# Shaping a nanobody against a Massilia DUF3293 protein

The target was a DUF3293 domain-containing protein from unclassified Massilia.

Target sequence: MDTAIPPETVAAYLAADFIVDADPSFVMHIGQRCDAIAALGASCCAFITACNPLGEPADAAINEQRQAAFAQTLTERGLTYRTGAGCDPKEEWPCEPSFLILDLPLAEAKTMGQTLKQNAIVWCGADLVPQLILLR

Starting nanobody sequence: QVQLVESGGGLVQPRGSLRLSCAASGFSLRSARVSWYRQAPGKEREMVSTIIVSVGYTNYSDSVKGRFTISRDNAKNTVYLHMNSLKPEDTAVYYCNAVKSDLNPWGQGTQVTVSS

Here is the predicted structure of the unmutated complex.
């Protein structure tokens, strides 16, 4: 698969914990059916961060501002979302604040991730299996 | 043994303050997402505040925003909920929860009672 994203970065995404705030909170993993998603009452969802564009680590305060601006955009578009985090189980990189956006079709999710200059997003359709979607 | 222990609850007068602690043992809260939930009698449990411990990113429910502060002390492997300007409607059992990899432990809860 051709991609501009470094192979080790893709491997890190595939191995990450994608934590979603809910009652109870749950973790999504790429390629594994996640029944907890069904309880959210959405036909599809996307896990997207505004942090660290192009995978380049930024200061935590800058990423906080990016996430706040992103949340405002989601609210203005009338999208329902949950807060969350992408985390490294090996603890080699710090968690990234993220949102799980409900009822966001794949094409719109890809556009949103590209606008935020992200390497990848996670998307889940009706099969409840989160997929890694590379944007570069 | 993976465990979370809440402490610091009690009886307090309106407009008073309390600090709740959530101490973890058997695992590091680094790279965990820690949340405080509360449940009043006859009500559904609700999320109050969250923190991503590794980066200090916080979020608050609208009902507590501006009054409660969540914080961390990595050296003590502990997360705190600083509660100010307490109201009778804040009366509840407060629980902490941590999510890290395949771990999702809950504490046993600590009672907060704000006298009316």
């Amino acid at each position: 698969m051709d991609t501009a994203i470094p192979p080790e970065t893709v491997a890190a995404y595939l191995a990450a914990d994608f934590i979603v705030d809910a009652d109870p909170s749950f973790v999504m993993h790429i390629g594994q059916r996640c029944d907890a998603i069904a309880a959210l009452g959405a036909s599809c969802c996307a896990f997207i961060t505004a942090c660290n564009p192009l995978g380049e680590p930024a200061d935590a305060a800058i990423n906080e501002q990016r996430q706040a601006a992103f949340a405002q955009t989601l609210t203005e578009r009338g999208l329902t979302y949950r807060t969350g985090a992408g985390c490294d189980p090996k603890e080699e990189w710090p968690c990234e604040p993220s949102f799980l956006i409900l009822d966001l079709p794949l094409a719109e999710a890809k556009t949103m991730g590209q606008t935020l200059k992200q390497n990848a997003i996670v998307w889940c359709g009706a099969d409840l299996v989160p997929q890694l979607i590379l944007l570069r | 043994q993976v465990q979370l222990v809440e402490s610091g609850g009690g009886l307090v007068q309106p407009r008073g303050s309390l600090r709740l602690s959530c101490a973890a043992s058997g695992f590091s809260l680094r790279s965990a997402r820690v949340s405080w939930y509360r449940q009043a009698p006859g009500k559904e449990r609700e999320m109050v505040s969250t923190i991503i411990v590794s980066v200090g990113y916080t979020n608050y429910s609208d009902s507590v925003k501006g009054r409660f502060t969540i914080s961390r002390d990595n050296a003590k492997n502990t997360v705190y909920l600083h509660m100010n300007s307490l109201k009778p409607e804040d009366t509840a059992v407060y629980y902490c929860n941590a999510v890290k990899s395949d771990l999702n432990p809950w504490g046993q809860g600590t009672q907060v009672t704000v006298s009316s």

Every structure and every effect on binding described here was computed, not measured.

## The CDR loops around target Glu91 and Pro97

Benchmarked against the starting nanobody, the p.Arg30Tyr + p.Ile52Val + p.Tyr57Lys variant ranked far lower for predicted binding. In the binder's CDR1, Arg30 had rested against target Glu91. In its CDR2, Ile52 had touched target Ala85, Cys95 and Pro97, while binder Tyr57 had lain against target Glu64, Gln67 and Pro97. The variant could not be placed reliably on the target, and no single change could be blamed. The starting nanobody remained the current lead.

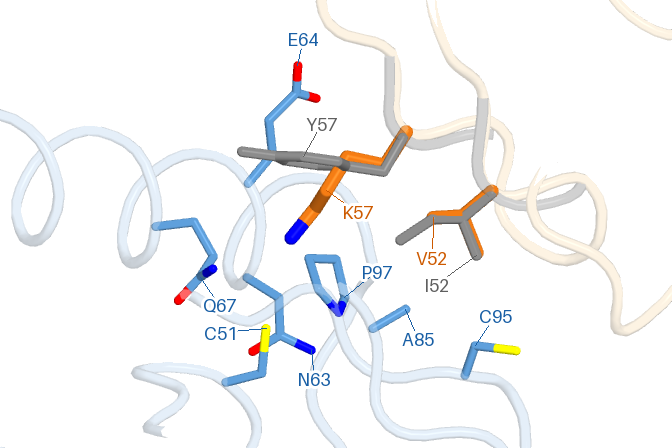
Changes p.Tyr57Lys and p.Ile52Val are laid onto the earlier pose near target Gln67, Ala85 and Pro97, with old side chains gray, new ones orange and target residues blue. Only one of the repeated predictions is pictured each time, with dashes for its possible hydrogen bonds; only those that persist from model to model count as bonds in the text.

With the current lead as the baseline, p.Tyr57Arg lowered predicted affinity. Arginine kept the contact with target Pro97 but gave up those with target Glu64 and Gln67. Elsewhere, the binder gained contacts with the target's Asp88, Pro89 and Glu91 and lost some with its Asp21, Ser25 and Thr83. A flexible, charged side chain may have covered this patch less well than the ring, and the change was dropped.

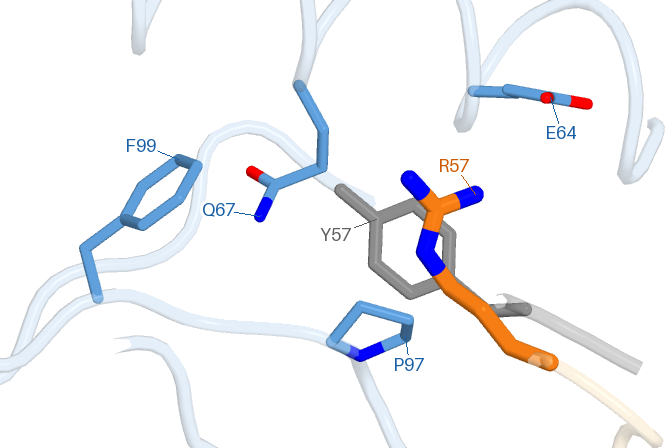
Change p.Tyr57Arg is shown with target Glu64, Gln67 and Pro97.

## Target Asp17, Cys95 and their surroundings

As a variant of the current lead, p.Ser101His was predicted to be a stronger binder. The CDR3 serine had hydrogen-bonded to target Asp17 through both backbone and side chain. Histidine kept a hydrogen bond and also pressed against target Asp17 and Pro89. Its ring probably helped by covering more surface while remaining a polar partner for the carboxylate. This design became the current lead.

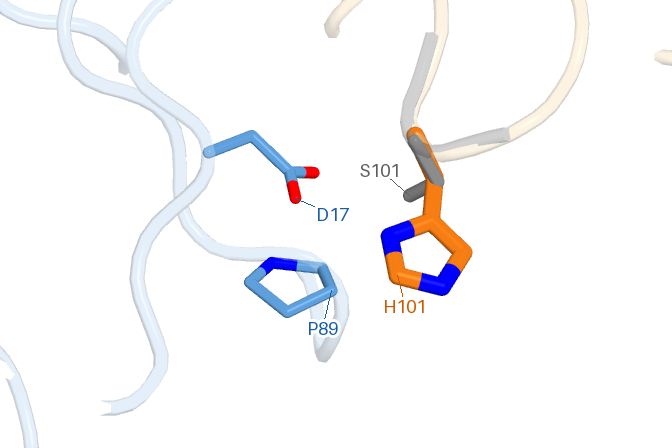
Change p.Ser101His is shown beside target Asp17 and Pro89.

The combination p.Arg33Gln + p.Ser35Tyr + p.Ser54Phe was worth a look, because it severely impaired modelled binding. Binder Arg33 had formed a salt bridge with target Asp21, a hydrogen bond to target Thr83 and a contact with target Ile19. Binder Ser35 had only grazed target Asp21, and binder Ser54 had hydrogen-bonded to the backbone of target Cys95. No trustworthy pose emerged. Two aromatic rings in place of serines might have crowded the interface, but the effects could not be separated, and none of the changes was kept.

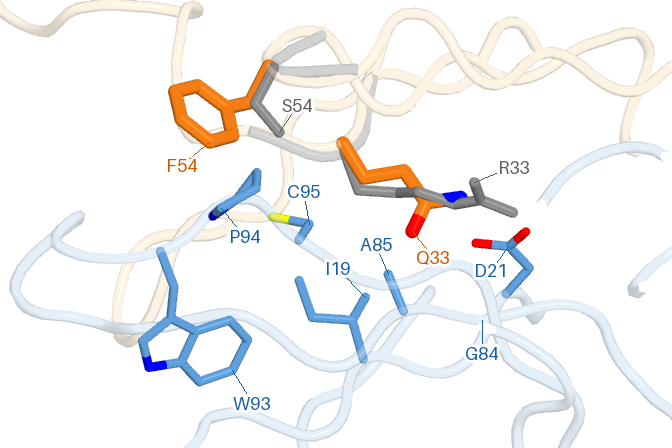
Changes p.Arg33Gln and p.Ser54Phe are laid onto the earlier pose near target Ile19, Asp21 and Cys95.

The p.Ser54Asp variant showed improved binding in the prediction. Like serine, this CDR2 aspartate hydrogen-bonded to the backbone of target Cys95. It also settled against target Pro94 and Cys95, although binder Val55 lost touch with that proline. A short polar side chain apparently allowed extra contact without sacrificing the bond. The change joined p.Ser101His in the current lead.

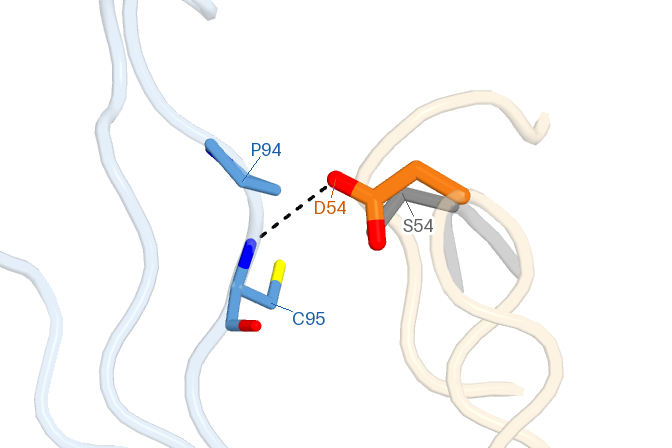
Change p.Ser54Asp is shown with target Pro94 and Cys95.

Benchmarked against the current lead, the p.Ser31Leu variant ranked far lower for computed binding. The CDR1 serine had sat against target Glu91, and with leucine there was no dependable pose to inspect. A larger, nonpolar side chain may have fitted poorly beside the charged target loop. Serine was retained.

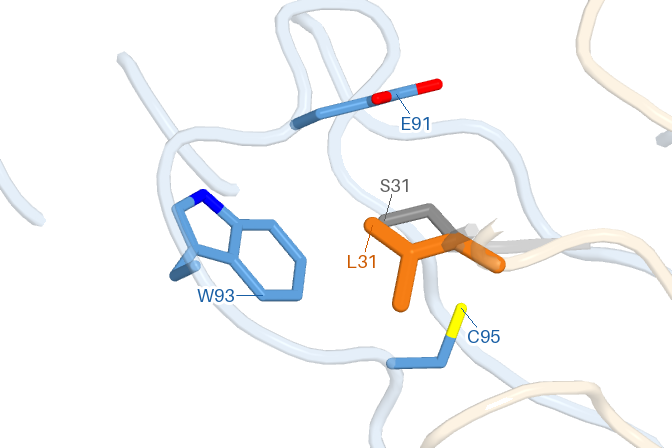
Change p.Ser31Leu is shown near target Glu91, Trp93 and Cys95.

## The target surface from Ile19 to Val27

With the current lead as the baseline, p.Arg33Gly + p.Thr50Asn + p.Ile52Leu raised predicted affinity. Binder Arg33 had reached target Ile19, Asp21, Thr83 and Gly84, whereas glycine merely brushed target Ile19. In CDR2, Asn50 made only marginal contact, as threonine had. Binder Leu52 lay against target Ile19, Asp21 and Gly84, leaving the patch of target Ala85, Cys95 and Pro97 that isoleucine had covered.

The whole pose shifted. Binder Ser28 and Ser31 gained hydrogen bonds to target Glu91. In the framework, Tyr37 lost its bonds to target Ala22 and Ser25, and Arg45 lost its salt bridge with target Asp23. Removing the long arginine at position 33 may have let leucine take over its site, though no change was tested alone. All three entered the current lead.

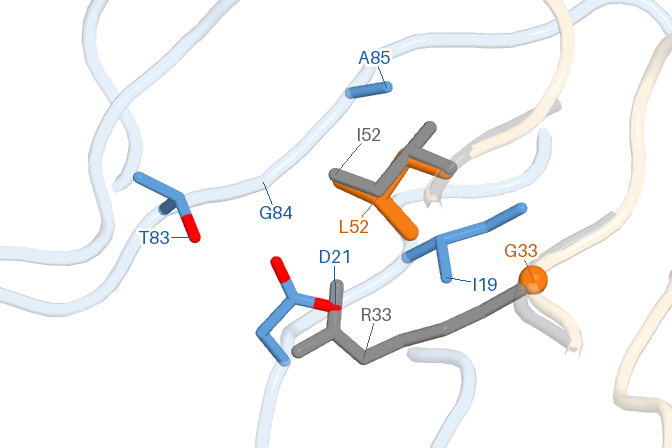
Changes p.Ile52Leu and p.Arg33Gly are shown near target Ile19, Asp21 and Gly84, with the old binder laid onto the new pose.

As a variant of the current lead, p.Val99Gln was predicted to be a much weaker binder. In the shifted pose, this CDR3 valine had nestled against target Ser25 and Val27. Glutamine still touched target Val27 and added a hydrogen bond to the backbone of target Ser25, but binder Tyr37 lost its contacts with target Asp23 and Pro24. The new bond seemingly did not repay the cost of housing a longer, polar side chain, so valine stayed.

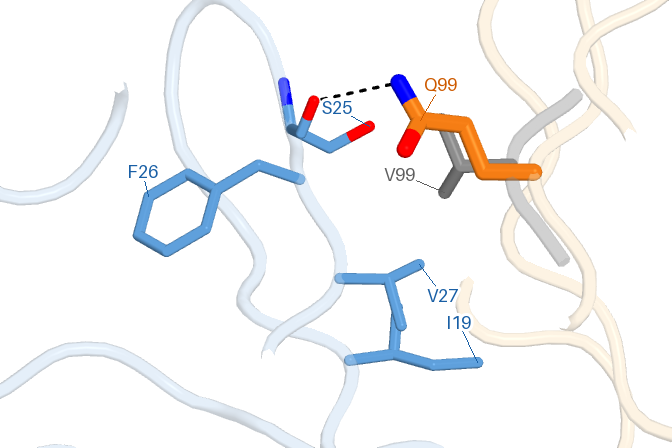
Change p.Val99Gln is shown with target Ile19, Ser25 and Val27.

## The target's Glu91 loop and the adjoining strands

The change p.Arg30Ala deserved a look, because it sharply impaired predicted binding. In CDR1, Arg30 had lain along target Glu91, forming a salt bridge and a hydrogen bond to its backbone. Alanine hardly reached it, and binder Ser31 lost its hold on the same glutamate. Added contact between binder His101 and target Asp17 did not compensate. The arginine, which was kept, probably both supplied a complementary charge and helped position its neighbour.

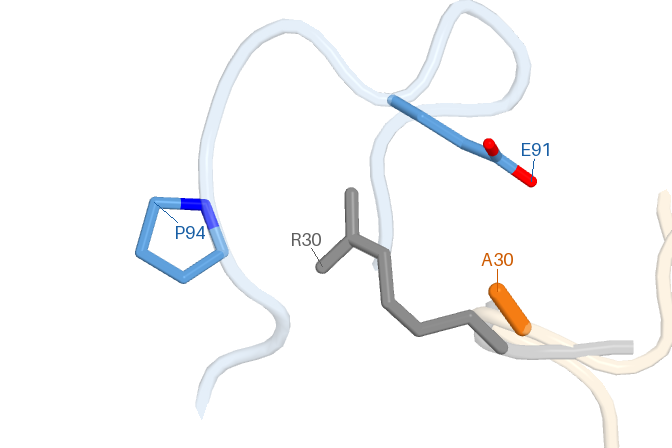
Change p.Arg30Ala is shown near target Glu91 and Pro94.

The p.Val99Phe variant showed greatly reduced binding in the model. Phenylalanine touched target Ser25 and Val27 just as valine had, and binder Asn50 gained hydrogen bonds to target Ala22 and Ser25. However, binder Tyr37, Asn59 and His101 lost bonds to target Asp23, Asp21 and Asp17, respectively. The bulky ring may have displaced the surrounding interface, suggesting that being hydrophobic was not enough here. The change was discarded.

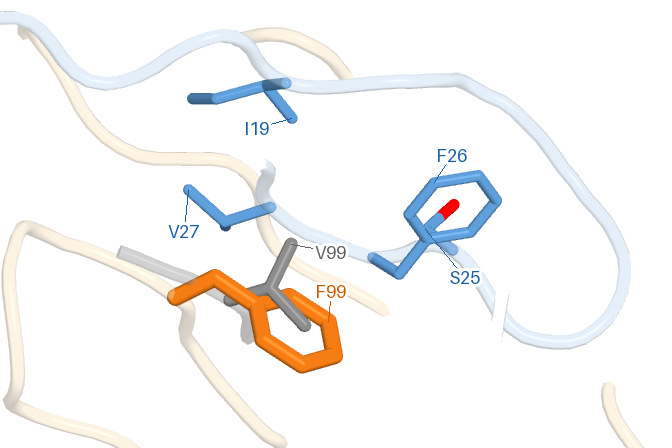
Change p.Val99Phe is shown with target Ser25, Phe26 and Val27.

Benchmarked against the current lead, the p.Ala32Ile + p.Gly33Tyr + p.Leu52Phe variant ranked far lower for expected binding. Binder Ala32 and Gly33 had only skimmed target Ile19, while binder Leu52 had covered target Ile19, Asp21 and Gly84. The variant had no reliable placement. Every change added bulk, so crowding was plausible, though it could not be assigned to one position. The current lead stood.

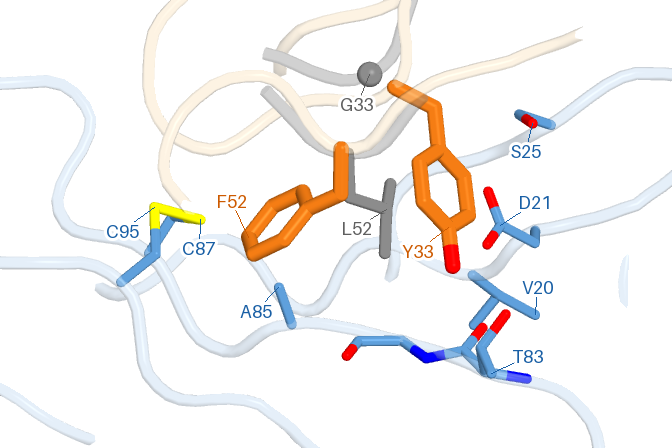
Changes p.Leu52Phe and p.Gly33Tyr are laid onto the earlier pose near target Asp21, Gly84 and Ala85.

With the current lead as the baseline, p.Asp54Leu greatly lowered predicted affinity. Leucine leaned on target Pro94 and Cys95, but its side chain could not replace aspartate's hydrogen bond to the cysteine backbone. Binder Arg30 and Ser31 also lost hydrogen bonds to target Glu91, while binder Asn50 gained contact with target Asp21. The aspartate may therefore have helped align the target loop with CDR1, and it was retained.

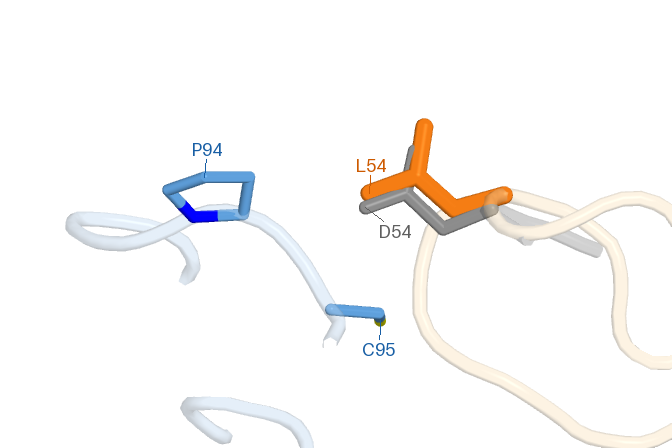
Change p.Asp54Leu is shown beside target Pro94 and Cys95.

As a variant of the current lead, p.Val99Asn was modelled as a much weaker binder and was set aside. Asparagine preserved valine's contact with target Val27 and hydrogen-bonded to both the backbone and side chain of target Ser25, while binder Tyr37 again lost its bond to target Asp23. Because asparagine is close to valine in size, bulk alone was an unlikely explanation. Together, the substitutions suggested a site suited to something both compact and nonpolar.

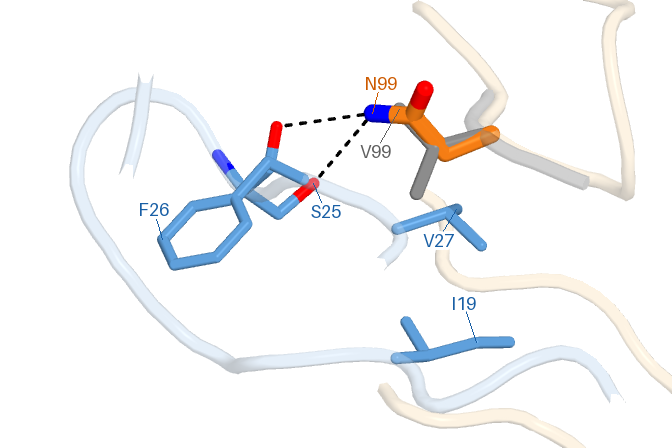
Change p.Val99Asn is shown with target Ile19, Ser25 and Val27.

## CDR2 against target Pro97 and Cys95

The change p.Tyr57Ile was worth a look, because it left predicted binding about the same. Isoleucine maintained tyrosine's contacts with target Thr83 and Pro97 but not its hydrogen bond to target Gln67, so nonpolar coverage seemed sufficient in this pose. Binder Val55 lost contact with target Ala85 and Glu96. The bond from binder Tyr37 to target Asp23 also disappeared, which argued against its loss alone explaining the results at binder position 99. The current lead kept tyrosine.

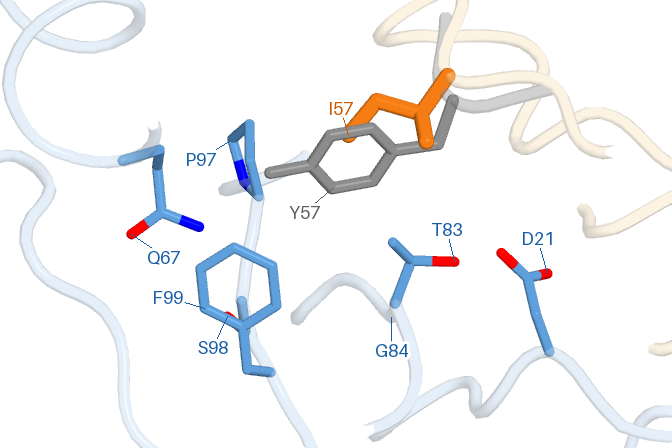
Change p.Tyr57Ile is shown with target Gln67, Thr83 and Pro97.

The p.Asp54Val variant showed greatly reduced binding in the prediction and was not adopted. Valine still touched target Cys95 but lacked the hydrogen bond to its backbone. As with leucine, binder Arg30 and Ser31 lost bonds to target Glu91, and a new bond from binder Asn50 to target Asp21 did not make up the difference. Similar losses with differently sized nonpolar residues pointed to the missing polar group as the likely cause.

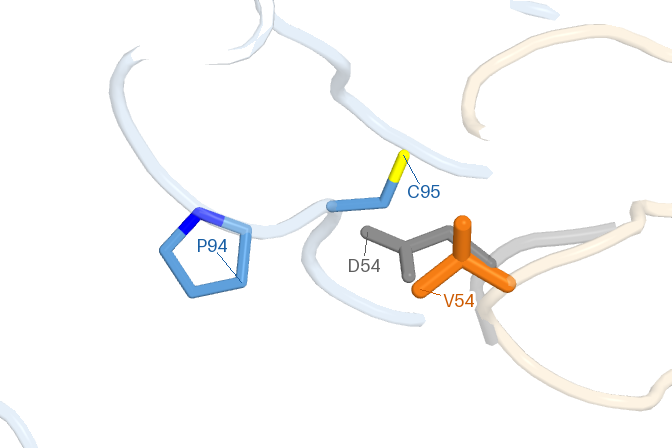
Change p.Asp54Val is shown beside target Pro94 and Cys95.

## The interface as a whole

The best design carried p.Arg33Gly + p.Thr50Asn + p.Ile52Leu + p.Ser54Asp + p.Ser101His. It ranked far above the starting nanobody for predicted binding, and its interface was modelled with confidence.

Final sequence: QVQLVESGGGLVQPRGSLRLSCAASGFSLRSAGVSWYRQAPGKEREMVSNILVDVGYTNYSDSVKGRFTISRDNAKNTVYLHMNSLKPEDTAVYYCNAVKHDLNPWGQGTQVTVSS

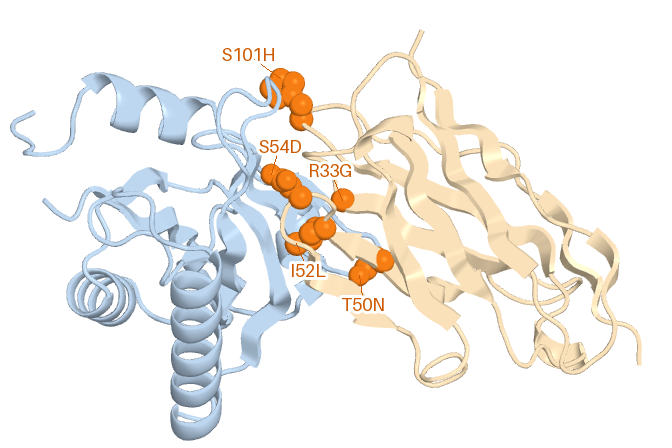
The final complex is shown with the target pale blue, the binder pale orange and the side chains that differ from the start as orange spheres.

The predictions favored a binder that surrounded target Glu91 with positive charges and small hydrogen-bond donors, here the binder's Arg30, Lys100, Ser28 and Ser31. They also favored a short polar residue at binder position 54 to bond with the backbone of target Cys95, aspartate being the best tried, and histidine at binder position 101 to span target Asp17 and Pro89.

Among the nonpolar contacts, they favored compact binder Val99 against target Ser25 and Val27, and binder Leu52, introduced together with Gly33 and Asn50, over target Ile19, Asp21 and Gly84. Either tyrosine or isoleucine at binder position 57 served against target Thr83 and Pro97.

On the binder, the predictions argued against trimming Arg30, placing leucine at 31, making 54 nonpolar, or making 99 polar or bulky. Enlarging 32, 33 and 52 together also fared badly, and arginine at 57 was unfavorable in the earlier pose. A new hydrogen bond was not in itself a sign of better predicted binding, and each change had to be judged along with its effects on the rest of the interface.